Client: The target is a NitT/TauT family transport system ATP-binding protein from Rhodobacterales.

Target sequence: MARPVALDTGGAAIRCEAVTKSFGKVAAVASITVTLAAGRTTALVGPSGCGKSTILRMIAGLEAPDSGTILLGSDPPKAVARRGGLAMAFQDPSLLPWRDVRANVALGAELARKPADAVDTLIELVGLGGFAGHRPAELSGGMRQRAAIARSLVSAPEILLLDEPFGAVDAMTRSRLNAELPPLWRDRGTTAVLVTHSVEEAVVLSDRVLVLSDRPARIVADIAIDLAPDQRGHDTQAVRALAQDVFSTLELKD

Starting minibinder: DDDDDDFLRELLEEFIDEFMSSDEFRKSKDERDKKFVTELREFFNDGDDDFEELYEKFKKKLSKASKEFKVILKYIFFIFAFILDDDD

Consultant: Every structure and effect on binding here comes from computation, not experiment.

Client: In the binder's first helix, Phe7 rests against target Arg113 and Phe15 grazes target Trp98. Is F7P with F15E an upgrade?

Consultant: No, a large predicted downgrade, with no reliable binding pose. Proline may disturb the helix, or glutamate may suit its largely nonpolar surroundings poorly.

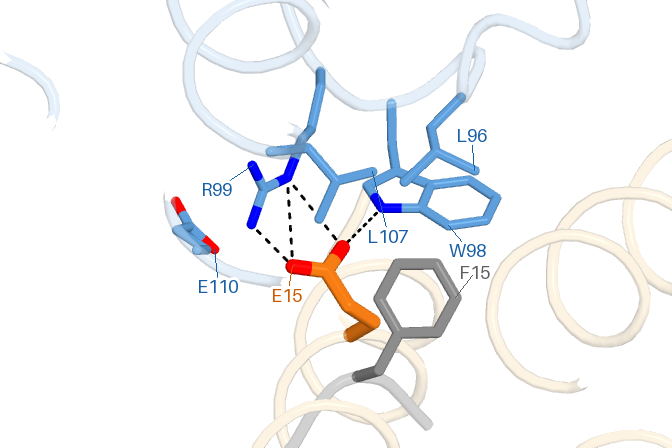
F15E near target Leu96, Trp98 and Leu107, with the old side chain gray, the new one orange and target residues blue. The close-ups each come from a single predicted structure, whose polar contacts are dashed; the text goes by what most predictions agree on, which may be fewer bonds.

Client: Binder Phe19 and Ile72 both lean on target Trp98. What consequence do F19L and I72N have?

Consultant: Predicted binding becomes weaker. Leu19 keeps the contact, but Asn72 meets target Pro97 instead, and the pose shifts. Losing a nonpolar partner for the tryptophan may be the cost.

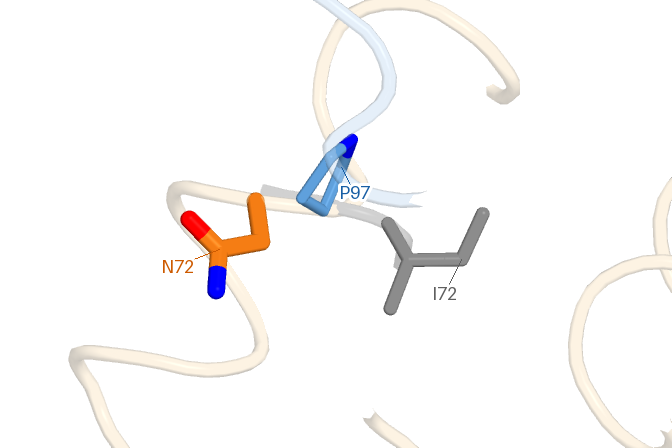
I72N beside target Pro97, with the old binder overlaid on the new pose.

Client: True or false: F15Y and F19V, replacing the light and the firmer contact with target Trp98, make a weaker binder.

Consultant: True, in the model. Tyr15 reaches target Leu107 and hydrogen-bonds to Glu110, while Val19 still touches Trp98. Valine may be too short to cover that ring well.

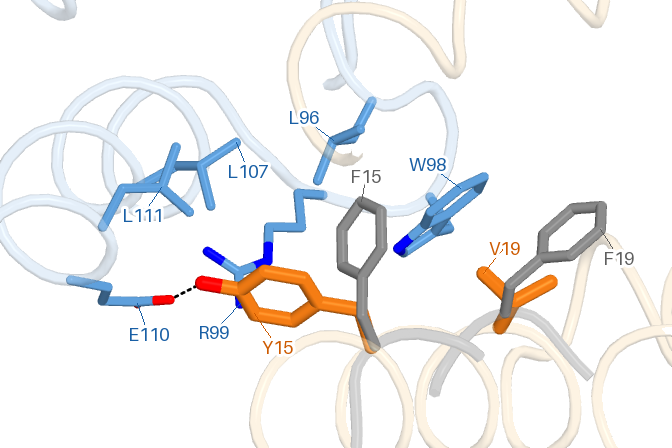
F15Y and F19V near target Trp98, Leu107 and Glu110.

Client: Say what F15M and F19L, at those same positions beside target Trp98, do to the interaction.

Consultant: Nothing notable; the modelled interaction holds. Met15 finds target Leu96 and Leu19 stays on Trp98. Leucine seems tolerable here, which casts suspicion on I72N in the earlier pairing.

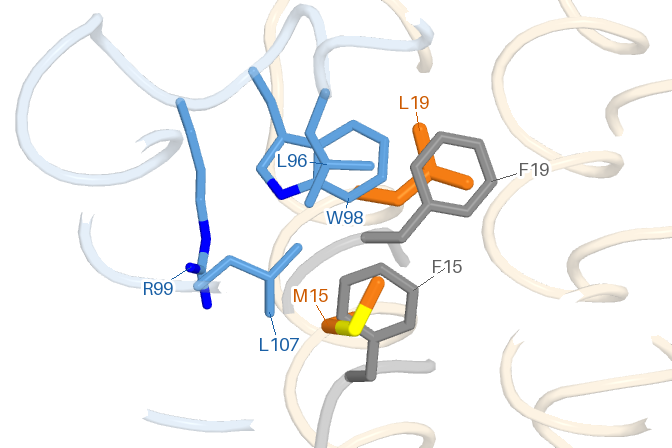
F15M and F19L near target Leu96 and Trp98.

Client: In the binder's fifth helix, Phe82 contacts target Leu62, Lys78, Ala81 and Arg82, and both it and Ile83 make backbone hydrogen bonds to that arginine. How do F82L and I83M change affinity?

Consultant: They probably leave it unchanged, by prediction. Leu82 retains only target Ala81, and Met83 just brushes Arg82. The ring's broad contact is apparently dispensable.

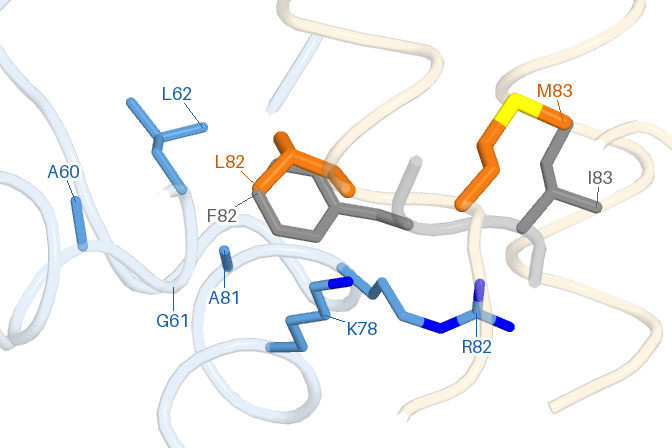
F82L and I83M near target Leu62, Lys78, Ala81 and Arg82.

Client: Binder Asp4 forms a salt bridge with target Arg113, and Ser22, in a loop, touches target Trp98. Is D4Y with S22H an upgrade?

Consultant: No, a steep predicted downgrade, and no dependable complex emerges. The missing charge or crowding by histidine could be responsible.

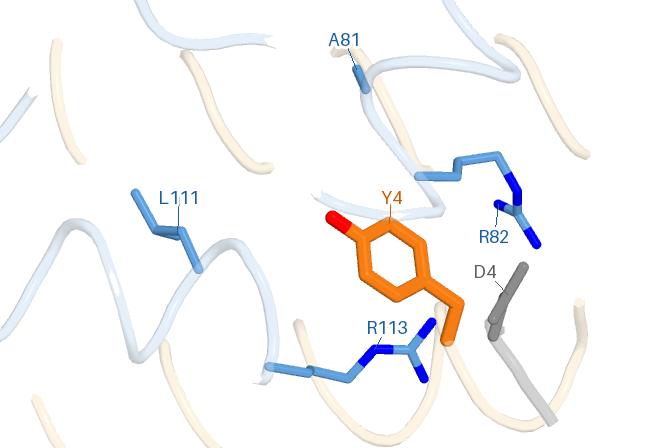
D4Y near target Arg82 and Arg113.

Client: Back to binder Phe15, which skims target Trp98, and Phe19, which lies against it. What consequence do F15Y and F19Y have?

Consultant: Essentially none for predicted binding. Tyr15 again engages target Leu107 and Glu110, and Tyr19 sits on Trp98. Only position 19 differs from the F15Y and F19V variant, so tyrosine outperforms valine there, plausibly by offering more surface.

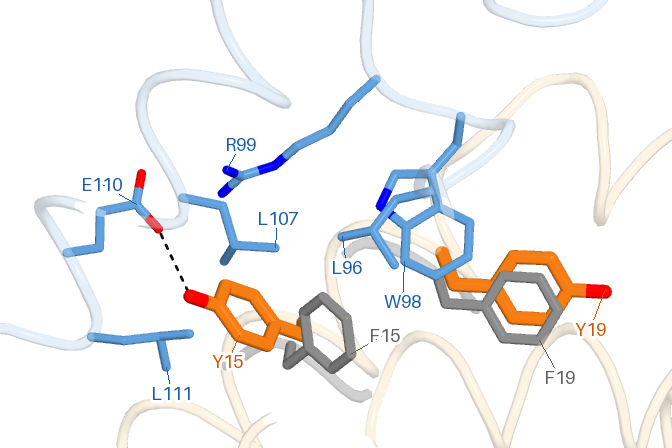
F15Y and F19Y near target Trp98, Leu107 and Glu110.

Client: Binder Glu24, in the second helix, touches target Pro97 and Trp98. Tyr75, in the fifth, contacts target Ser94, Leu96 and Leu107, hydrogen-bonding to Arg151 and the Ser94 backbone. True or false: E24G with Y75M weakens binding.

Consultant: True, predicted binding is far weaker, without a trustworthy pose. Methionine lacks tyrosine's ring and hydroxyl, and glycine may loosen its helix; either could matter.

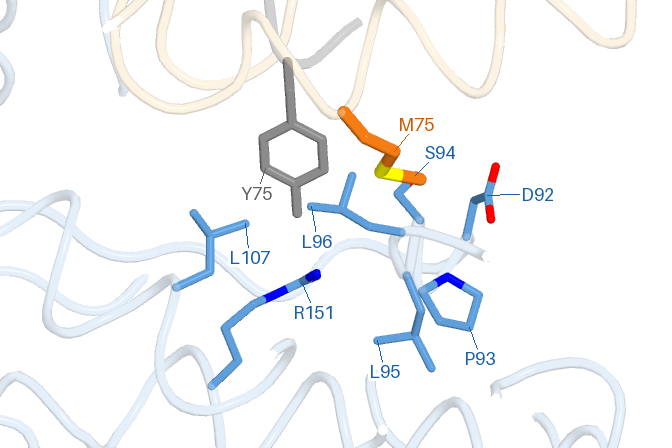
Y75M overlaid on the parent pose, near target Ser94, Leu96, Leu107 and Arg151.

Client: Binder Phe19 covers target Trp98, and Ile79 meets target Leu111. Say what F19N and I79V do to the interaction.

Consultant: They loosen it greatly in the prediction, leaving the placement uncertain. Both remove nonpolar surface, which probably weakens two hydrophobic contacts at once.

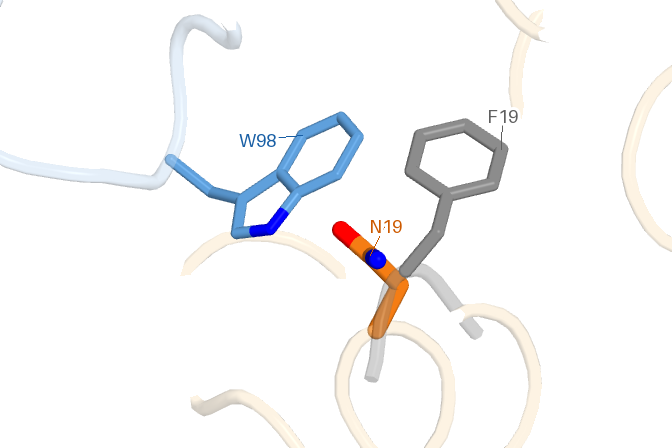
F19N overlaid on the parent pose, beside target Trp98.

Client: Binder Asp5 pairs with target Arg82, while Tyr75 spans target Ser94, Leu96, Leu107 and Arg151. How do D5W and Y75T change affinity?

Consultant: They probably lower it, according to the model. Trp5 finds no stable partner, and Thr75 keeps only Ser94, including the backbone hydrogen bond. The lost salt bridge and shorter reach may both contribute.

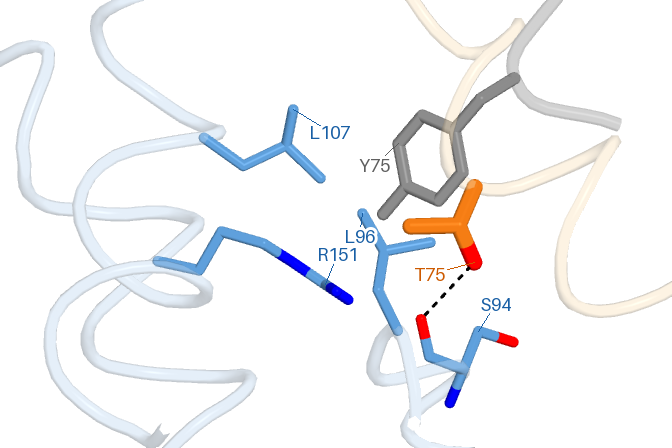
Y75T near target Ser94, Leu96, Leu107 and Arg151.

Client: Binder Glu24 borders target Pro97 and Trp98, and Lys74 lightly touches target Asp92 and Ser94. Is E24K with K74Y an upgrade?

Consultant: No, a major computed downgrade, with no convincing pose. Lysine might be repelled by nearby target Arg135, or tyrosine might fit badly. Both variants replacing Glu24 fare poorly, though each carries another mutation.

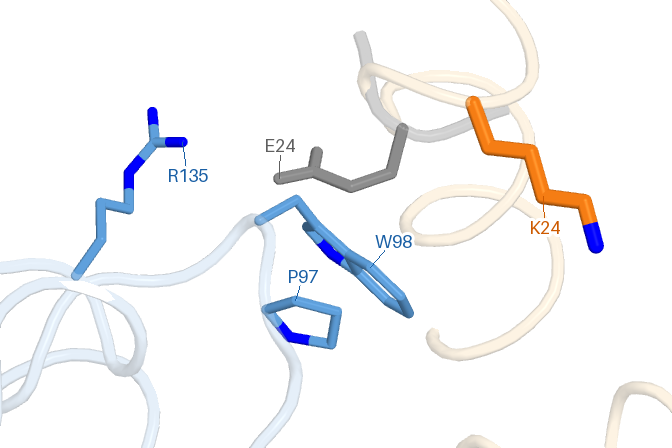
E24K overlaid on the parent pose, near target Pro97, Trp98 and Arg135.

Client: In the fifth helix, binder Val71 touches target Ser94 and Leu96, while Phe82 lies among target Leu62, Lys78, Ala81 and Arg82. What consequence do V71P and F82M have?

Consultant: Predicted binding becomes stronger, and this variant becomes the parent sequence. Pro71 nestles against target Asp92 and Ser94, with a backbone hydrogen bond to Ser94. Met82 keeps Ala81 and the backbone bond to Arg82. Binder Tyr55 gains a hydrogen bond to the target's Leu62 backbone, and Lys59 a salt bridge to Glu63, although Tyr75 loses its bond to Arg151. The binder may seat better overall, but neither mutation can take sole credit.

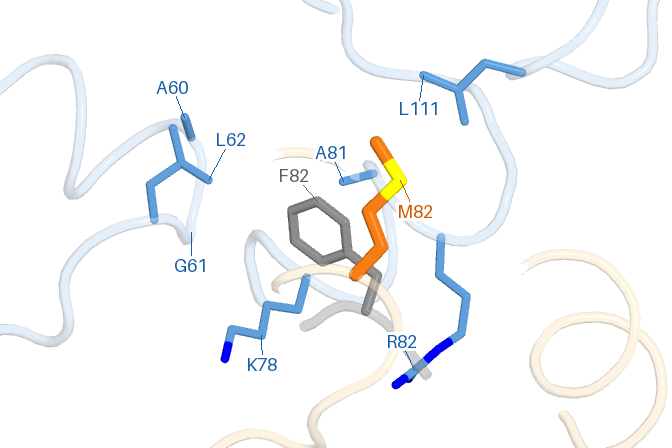
F82M near target Leu62, Lys78, Ala81 and Arg82.

Client: Binder Ile76 has no consistent target contact, and Ile79 rests on target Leu111. True or false: I76Y with I79V weakens this parent.

Consultant: True, and by a wide predicted margin. Tyr76 hardly reaches target Trp98, Val79 still meets Leu111, and binder Pro71 loses its hold on Asp92 and Ser94. Added bulk may displace the helix, though I79V, now in two poor variants, is also suspect.

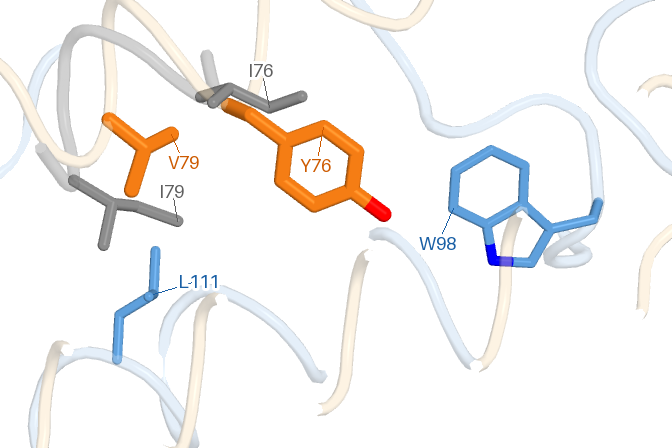
I76Y and I79V near target Trp98 and Leu111.

Client: In the parent, binder Phe15 now contacts target Leu107, and Asp85, in the tail loop, forms a salt bridge with target Arg82. Say what F15L and D85P do to the interaction.

Consultant: They tighten it greatly in the prediction, and both are kept. Leu15 stays on Leu107, while Pro85 only brushes target Lys78 and Arg82. Binder Leu84 gains a backbone hydrogen bond to Arg82, and Phe7 reaches target Glu110. Proline may steady the tail, but with salt bridges lost at binder Asp85 and Asp86, the contacts don't fully explain the gain.

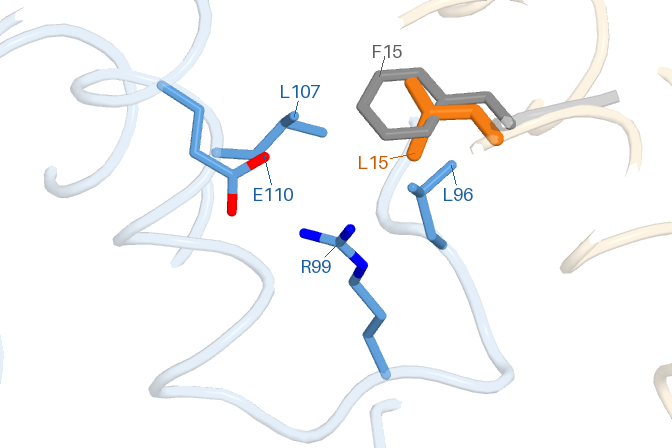
F15L near target Leu96, Arg99, Leu107 and Glu110.

Client: Which design comes out best?

Consultant: The one carrying F15L, V71P, F82M and D85P, with a confidently modelled interface and far stronger predicted binding than the start.

Final sequence: DDDDDDFLRELLEELIDEFMSSDEFRKSKDERDKKFVTELREFFNDGDDDFEELYEKFKKKLSKASKEFKPILKYIFFIFAMILPDDD

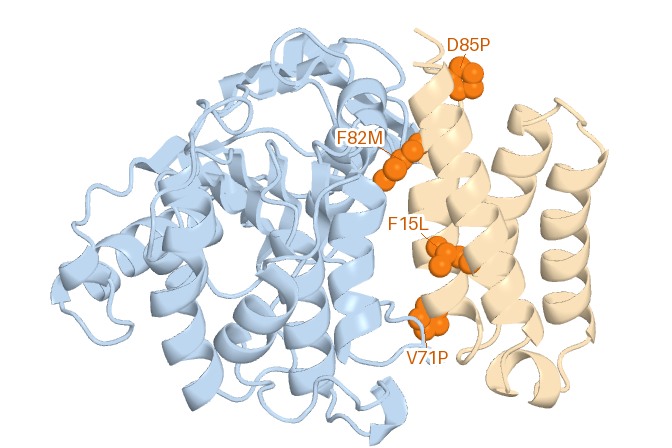
The final complex, with the target pale blue, the binder pale orange and the changed side chains as orange spheres.

Client: What does this target want from a binder?

Consultant: The predictions favor a hydrophobic center with charged edges. Target Trp98 wants substantial side chains around it: phenylalanine, tyrosine or leucine at binder position 19, plus Ile72. Binder Leu11, Leu15 and Ile79 cover target Leu107 and Leu111, while the rings of Tyr75 and Phe78 contact the patch around target Phe90. Position 82 needs no ring. At the edges, binder Asp4, Asp5 and Glu18 pair with target Arg113, Arg82 and Arg99, and binder Lys59 with target Glu63.

The favored pairs, V71P with F82M and F15L with D85P, come with new backbone hydrogen bonds to target Ser94 and Arg82, respectively. The predictions discourage valine at binder position 19 and, less certainly because mutations come in pairs, asparagine at 19 or 72, proline at 7, glutamate at 15, extra bulk at 22, 74 or 76, and replacing Asp4, Asp5, Glu24, Tyr75 or Ile79.